Engineer: The target is a DUF2237 domain-containing protein.

Target sequence: MPFHPDPKINGLNVLGEPLASCCFSPITGYFRNGFCHTATTDLGQHTVCAEMTSEFLNFSQKVGNDLITPLPEHGFPGLQPGDFWCLCVTRWVEAYQNDMAPRVKLQACHQAVLAYVPLDLLMEYAV

Starting minibinder sequence: NEEEAERVARIMLAELERNGLEKELMFANYKQLQKIIEIFRKRLREEGISDEFIERELYFEFYL

Predicted complex (target, then binder):
């Protein structure tokens, strides 16, 4: 079975429009294809295209999700402020609960985010 | 390798369903997530997957 996103579940963003790319440099996504595509096996739900800030990166590291240190074996380059990344949705929610949520590129957030976060709330964090 | 990474993910999905933890994973904070990850770690070891590969895949799945 090829390790590629299923187009049946990856067509739409949180606005009901065609899902836009999140970022190619650094290349992001569960499938490392620049899109916040997902799958039933994407247990972390890497569906939130978020803009990195120093504040969020430091918060994330402090709570145990180190997004700064490179992990080459996962194709993870380490992130810097200004980078966009397909975050696990529960990590975004945790940040929100701590007043540290980064802004999001709504067009690049997979519609699956709406099971966790209402659209009105996401729109308050739109870049 | 991608085939082995997909196998690991499918084992974890099956274990999640077997333990009925879908909702708990959906709303887990860091500490709650660590408890669920321990269940996955144990299961993956039982499948003969190396500790090194297990830790890389768990981090990839739940943090990156």
């Amino acid at each position: 079975m090829p390790f590629h996103p299923d187009p049946k579940i990856n067509g739409l963003n949180v606005l009901g429009e065609p899902l836009a790319s999140c970022c190619f440099s650094p290349i992001t996504g569960y499938f490392r294809n620049g899109f916040c595509h997902t799958a039933t096996t994407d247990l972390g739900q890497h569906t939130v295209c978020a803009e990195m800030t120093s504040e969020f990166l430091n918060f994330s590291q402090k709570v145990g999700n180190d997004l700064i240190t490179p992990l080459p074996e996962h194709g993870f380059p380490g992130l810097q402020p200004g980078d966009f990344w397909c975050l696990c949705v529960t990590r975004w929610v945790e940040a929100y609960q701590n007043d540290m949520a980064p802004r999001v590129k709504l067009q690049a957030c997979h519609q699956a985010v709406l099971a966790y976060v209402p659209l009105d709330l996401l729109m308050e964090y739109a870049v | 390798n991608e085939e082995e990474a997909e196998r690991v993910a499918r084992i974890m999905l099956a274990e999640l369903e077997r333990n009925g933890l879908e909702k708990e994973l959906m709303f887990a904070n860091y500490k709650q997530l660590q408890k669920i990850i321990e269940i996955f770690r144990k299961r993956l070891r039982e499948e003969g997957i190396s500790d090194e590969f297990i830790e890389r895949e768990l981090y990839f799945e739940f943090y990156l």

Analyst: Every structure here is a prediction, and every binding outcome is inferred from those predictions rather than measured.

Engineer: The first design makes the swap F60H in the binder's helix 4. F60 rests against target Y30, R32 and H74, and its backbone hydrogen-bonds to target H46. What happens?

Analyst: Predicted affinity is about the same, so the starting design remains the incumbent. H60 keeps the Y30 and H46 contacts and hydrogen-bonds to the target Y30 backbone, which may offset the packing lost at R32 and H74.

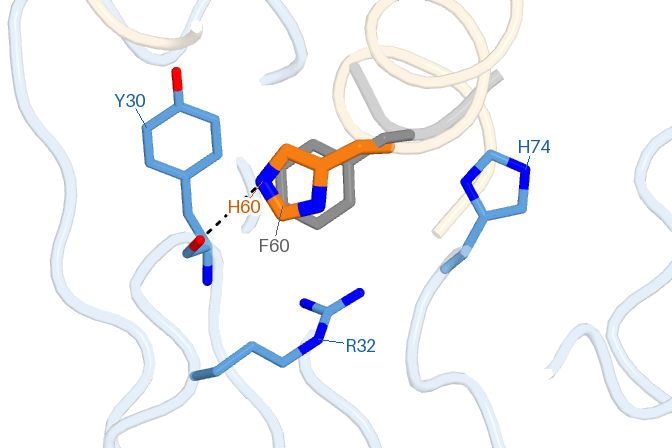
F60H beside target Y30, R32 and H74, with the old side chain gray, the new one orange and target residues blue. Here and below, any dashes link polar atoms that lie close in one sampled model; the text goes by what most predictions agree on, which may be fewer bonds.

Engineer: What about F60Y, F62V and Y63V together? Besides those F60 contacts, F62 lies against target L43 and G44, and Y63 meets target N65 through packing and a backbone hydrogen bond.

Analyst: That design comes out far behind in the prediction, with no reliable placement on the target. Trading aromatic rings for valines may remove needed packing, but the swaps cannot be judged separately.

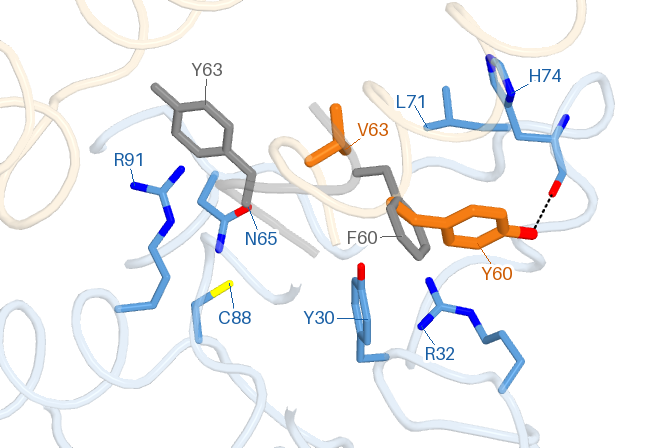
F60Y and Y63V, with target Y30, R32, N65 and H74.

Engineer: Next are L13I and E61H. L13, in helix 1, touches target L43. E61 hydrogen-bonds to target Y30 and the L43 backbone, and sits near the likewise negative D42.

Analyst: The pair is expected to enhance affinity and becomes the incumbent. I13 still touches L43. H61 packs against target Y30 and L43 and hydrogen-bonds to the backbones of T41, L43 and G44. Binder N29 also gains contact with target E94. Relief of the repulsion with D42 is a plausible reason, though neither swap is isolated.

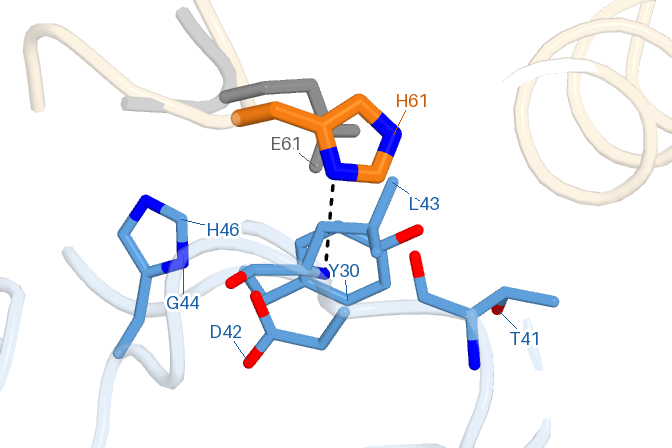
E61H among target Y30, T41, D42, L43, G44 and H46.

Engineer: How do E2K, E6R and L33V fare on that incumbent? In helix 1, E2 contacts target F3 and E6 grazes T41. L33, in helix 3, just reaches target R91.

Analyst: The predicted effect is strongly negative, and no dependable complex emerges. Reversing the charges on helix 1 could be responsible, but there are no contacts to confirm that.

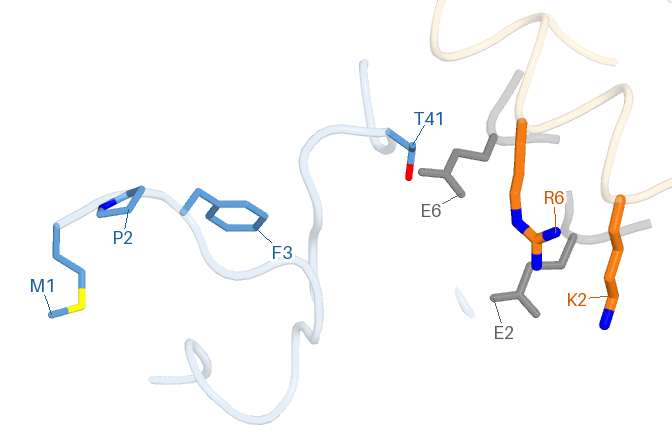
E2K and E6R near target M1, P2, F3 and T41.

Engineer: And F60S with L64R? F60 now touches target R32 and bonds to H46. L64, the binder's last residue, leans on target F76 and makes a backbone hydrogen bond to W85.

Analyst: They come out about level in the prediction and are not kept. S60 only brushes target Y30 and H46, while R64 exchanges the leucine's contacts for a backbone hydrogen bond to target N65. Neither hydrophobic side chain seems essential.

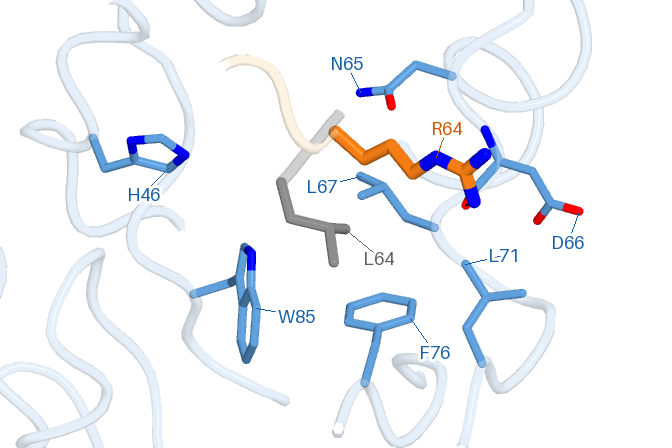
L64R with target H46, N65, F76 and W85.

Engineer: What does M12I do? That helix 1 methionine rests on target L43.

Analyst: It is expected to reduce affinity. I12 still meets L43, but binder H61 loses its packing with target Y30, and binder F62 with target G44, despite gains nearby. The branched side chain may shift how helix 4 sits.

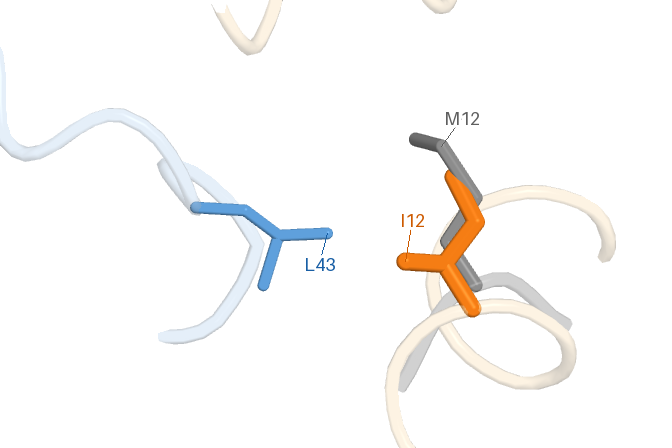
M12I beside target L43.

Engineer: Take F60Q alone, replacing the ring that touches target R32.

Analyst: The predicted effect is roughly neutral, so the incumbent stays. Q60 gives up R32 but retains the backbone hydrogen bond to target H46. That bond needs no particular side chain, which may contribute to the tolerance here.

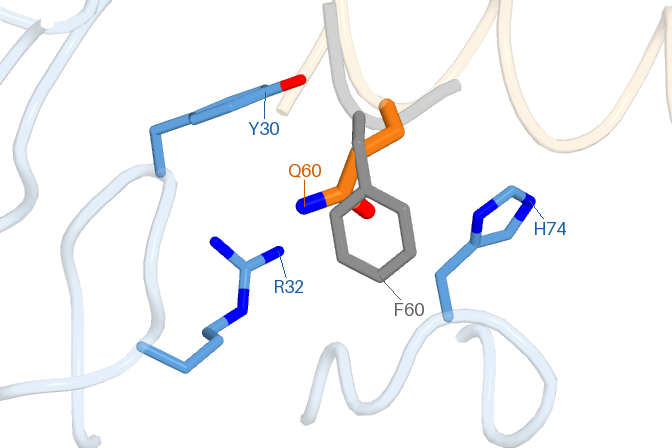
F60Q with target Y30, R32 and H74.

Engineer: Now A28W, F60T and H61T. The backbone of loop residue A28 bonds to target R91, F60 meets target R32 and H46, and H61 engages target Y30, T41, L43 and G44.

Analyst: This design is less likely to bind, by the model. W28 touches target T90 but loses the R91 bond, T60 keeps the H46 bond, and T61 retains only L43 packing. Losing the hydrogen bonds at positions 61 and 28 probably matters, though their shares are unknown.

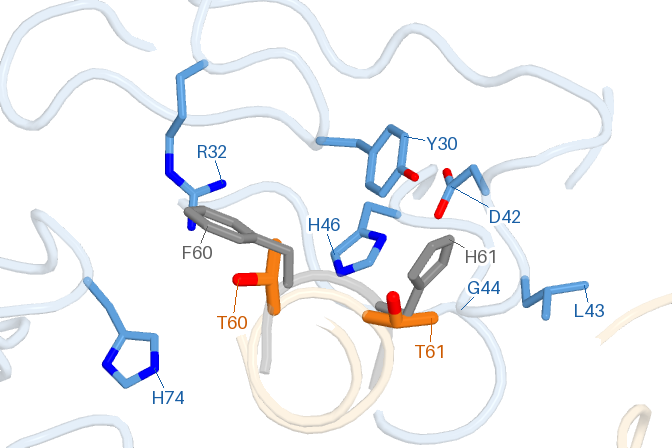
H61T and F60T amid target Y30, R32, D42, L43, G44 and H46.

Engineer: What if F62L replaces the ring lying against target L43 and G44?

Analyst: It comes out behind in the prediction. L62 reaches L43 but not G44, and binder F60 loses its bond to target H46. A flat ring probably covers the exposed backbone at a glycine better than leucine does.

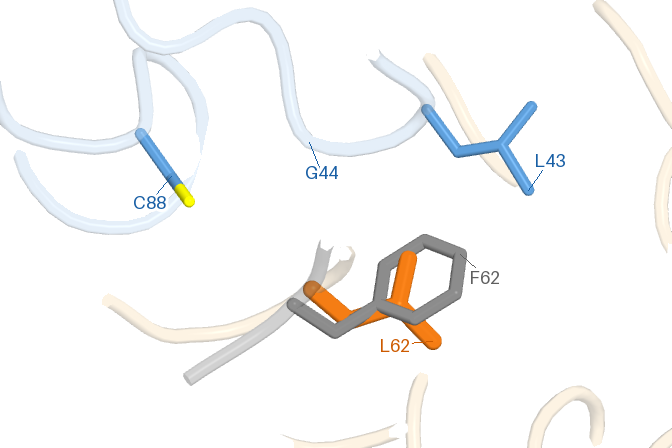
F62L beside target L43, G44 and C88.

Engineer: Consider M26G and L64Y. M26, in helix 2, contacts target A115 and Y116, while L64 meets target F76 and W85.

Analyst: The predicted effect is negative. Y64 spreads over target L71, H74 and F76, with its backbone bonding to H46 instead of W85, but G26 hardly reaches target T90 and Y116. Glycine removes packing and may loosen the helix, possibly outweighing anything the tyrosine adds.

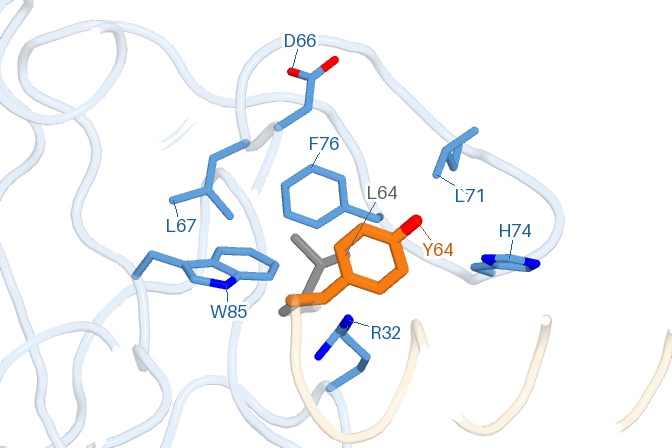
L64Y with target L71, H74, F76 and W85.

Engineer: How about L16W, Y59N and F62V? L16, in helix 1, skims target L43. Y59 lies against target L71 and H74, and F62 against L43 and G44.

Analyst: Together they are expected to reduce affinity sharply, and the binder's position becomes uncertain. F62V also appeared in an earlier design that fell far behind, which makes it a suspect, but both times it had company.

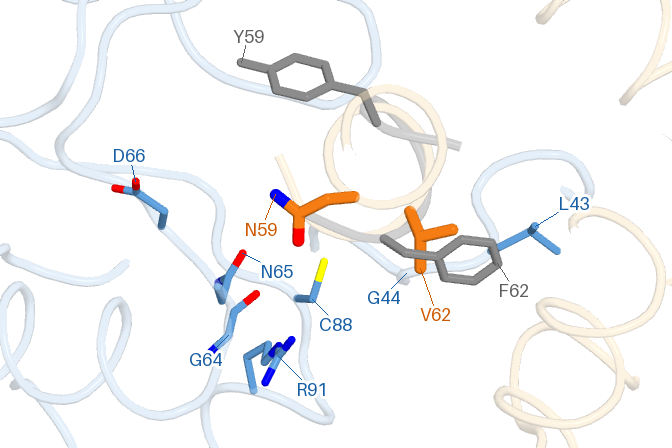
F62V and Y59N near target L43, G44, G64, N65 and D66.

Engineer: Next, A28V and Y63L. A28 has its backbone bond to target R91, and Y63 only lightly touches target N65 and L67.

Analyst: The prediction puts this design behind. Both new residues keep those contacts, yet binder H61 loses its backbone bond with target G44, and binder N29 parts from target E94. A small shift of the whole binder, from either swap, could explain it.

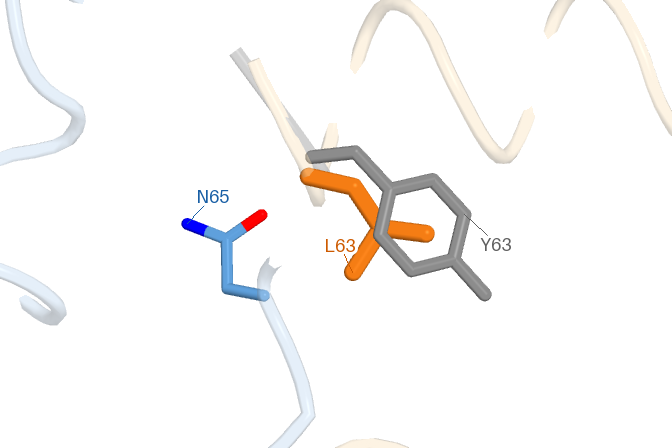
Y63L beside target N65.

Engineer: What comes of L33Y, where the leucine just reaches target R91?

Analyst: By the model, it makes binding less likely. Y33 packs more fully against R91, so the contacts do not explain the decline.

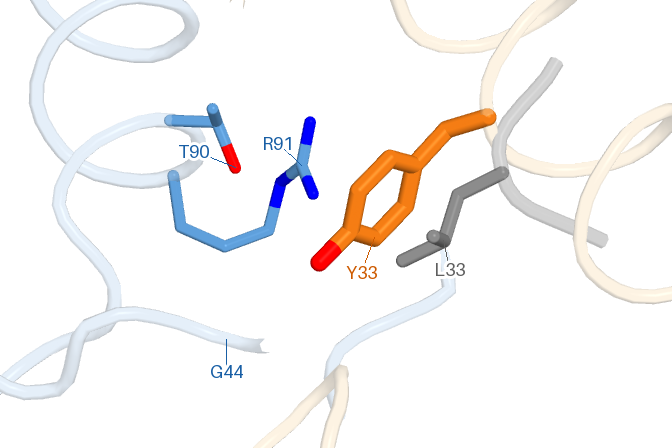
L33Y with target G44, T90 and R91.

Engineer: And F62M, at the phenylalanine covering target L43 and G44?

Analyst: That swap is expected to reduce affinity. Like leucine, methionine keeps L43 and loses G44. Binder N29 and Y30 also lose interactions with target E94, G64 and N65. Being hydrophobic seems insufficient here, and the ring's shape may help seat the rest of the binder.

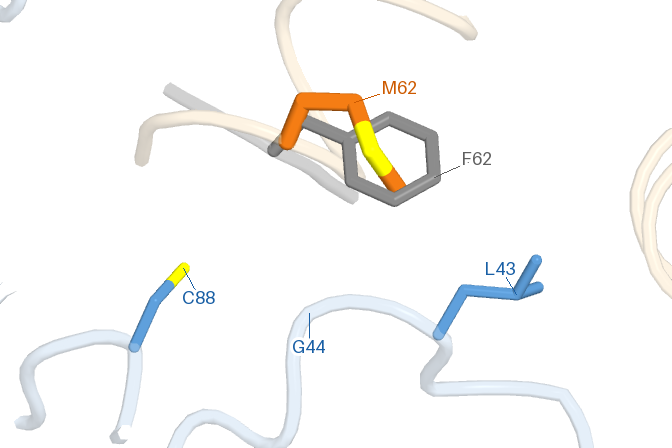
F62M beside target L43, G44 and C88.

Engineer: Another design combines A9M and M26Q. A9, in helix 1, sits against target T41, and M26 against target A115 and Y116.

Analyst: It falls far behind in the prediction, without a trustworthy bound arrangement. Methionine may crowd T41, or glutamine may suit the Y116 surface poorly, but the two cannot be separated.

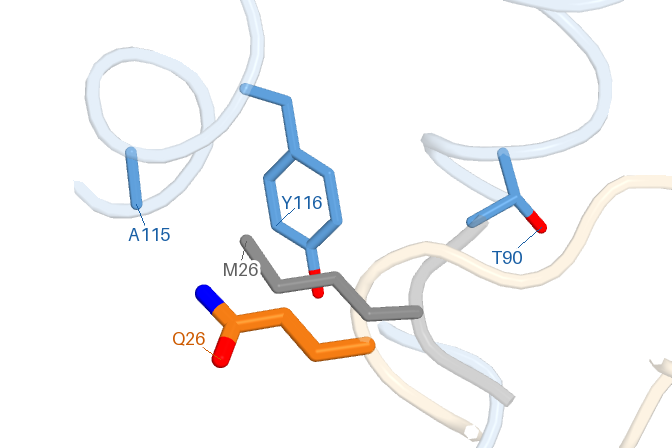
M26Q near target T90, A115 and Y116.

Engineer: What about Y30F in the binder's helix 3? This tyrosine packs against target V63, G64, N65 and R91 and hydrogen-bonds to the G64 backbone, while its own backbone bonds to target E94.

Analyst: The predicted effect is positive, and Y30F joins the incumbent. F30 keeps everything except the G64 hydrogen bond. Perhaps that bond did not repay the cost of stripping water from the hydroxyl.

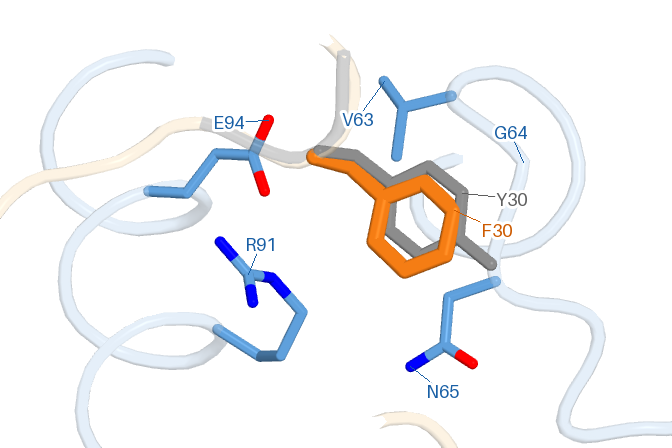
Y30F among target V63, G64, N65, R91 and E94.

Engineer: Then E2D with F60H? In this incumbent, E2 has no lasting target contact, and F60 has only its backbone bond to target H46.

Analyst: The pair comes out ahead in the prediction, and both are carried forward. D2 touches target F3. H60 keeps the H46 bond, packs against target Y30 and bonds to its backbone, and binder Y63 gains packing with target N65. F60H alone was neutral earlier, so the gain may come from D2, or from histidine now replacing a ring with no packing to lose.

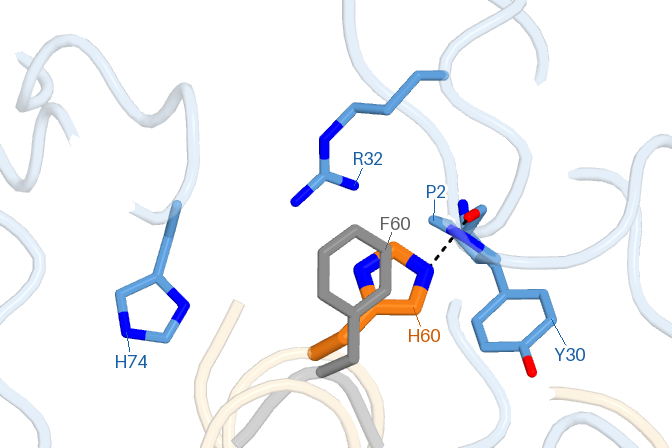
F60H with target P2, Y30, R32 and H74.

Engineer: Now M26R, N29T and I49V. M26 rests on target A115 and Y116. Of the loop residues, N29 touches target E94, and I49 makes no consistent target contact.

Analyst: This design is more likely to bind, by the model, and becomes the incumbent. R26 retains Y116 packing and hydrogen-bonds to the target A115 backbone. T29 still touches E94, and V49 remains off the interface. Arginine may combine methionine's long reach with a useful polar tip, though the other swaps could contribute.

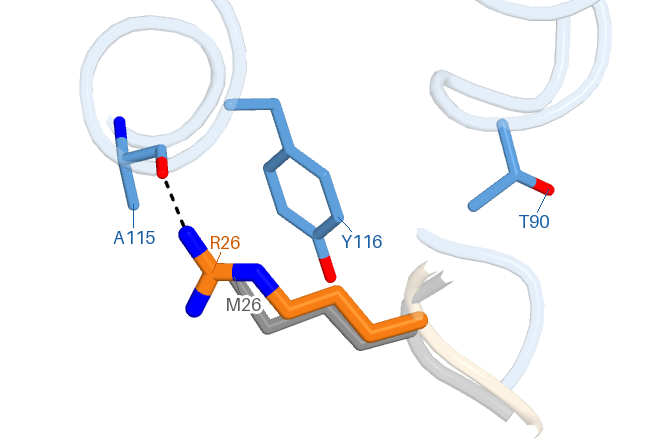
M26R near target T90, A115 and Y116.

Engineer: What does R26Y do, replacing that arginine against target A115 and Y116?

Analyst: Its predicted effect is negative, so arginine stays. Y26 contacts target Q45, T90 and Y116 but loses the A115 hydrogen bond. Broader packing apparently does not make up for it.

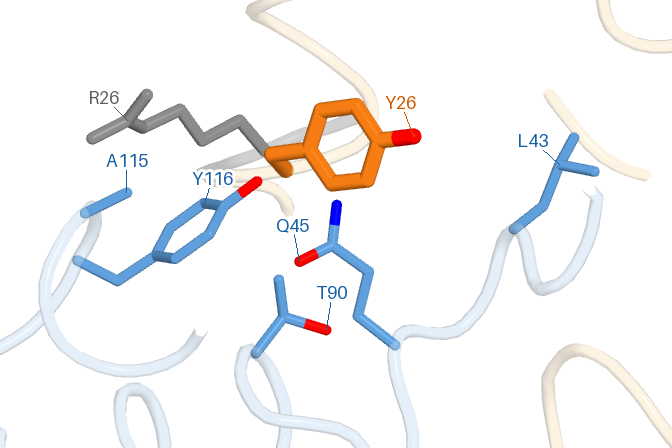
R26Y with target L43, Q45, T90, A115 and Y116.

Engineer: Which design is best overall?

Analyst: The one carrying E2D, L13I, M26R, N29T, Y30F, I49V, F60H and E61H. It comes out far ahead of the start in the prediction, with a confidently modelled interface.

Final sequence: NDEEAERVARIMIAELERNGLEKELRFATFKQLQKIIEIFRKRLREEGVSDEFIERELYHHFYL

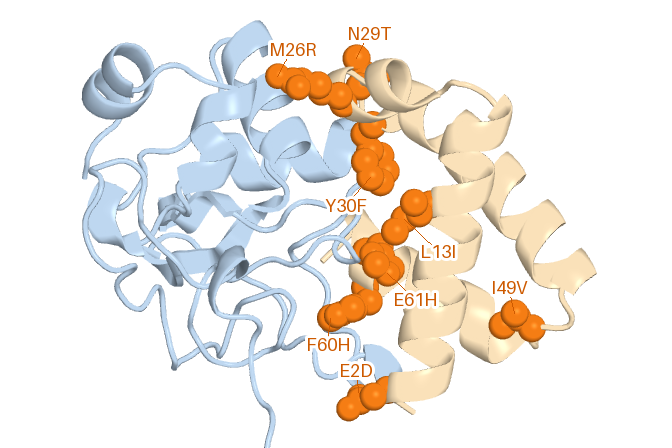
The final complex, with the target pale blue, the binder pale orange and side chains that differ from the start as orange spheres.

Engineer: So what does this target want from a binder?

Analyst: The predictions favor enclosing target L43 with hydrophobic side chains, here binder M12, I13, F40 and F62. Position 62 does best with phenylalanine, which also covers target G44, and position 12 prefers methionine to isoleucine. At 61, beside target D42, they favor a histidine that hydrogen-bonds to the target loop's backbone, although that evidence comes from combined swaps.

Elsewhere, they favor phenylalanine over tyrosine at binder position 30, against target V63, G64, N65 and R91, and a long hydrogen-bond donor at 26, reaching target A115 and Y116. Position 60 is tolerant, and the backbones of binder residues 28, 60, 63 and 64 supply further hydrogen bonds.

The predictions discourage nonaromatic replacements at 62 and tyrosine at 26 or 33. Less certainly, they also discourage an acid at 61, larger residues at 9 and 28, and positive charges at 2 and 6. Extra packing alone does not reliably raise predicted affinity.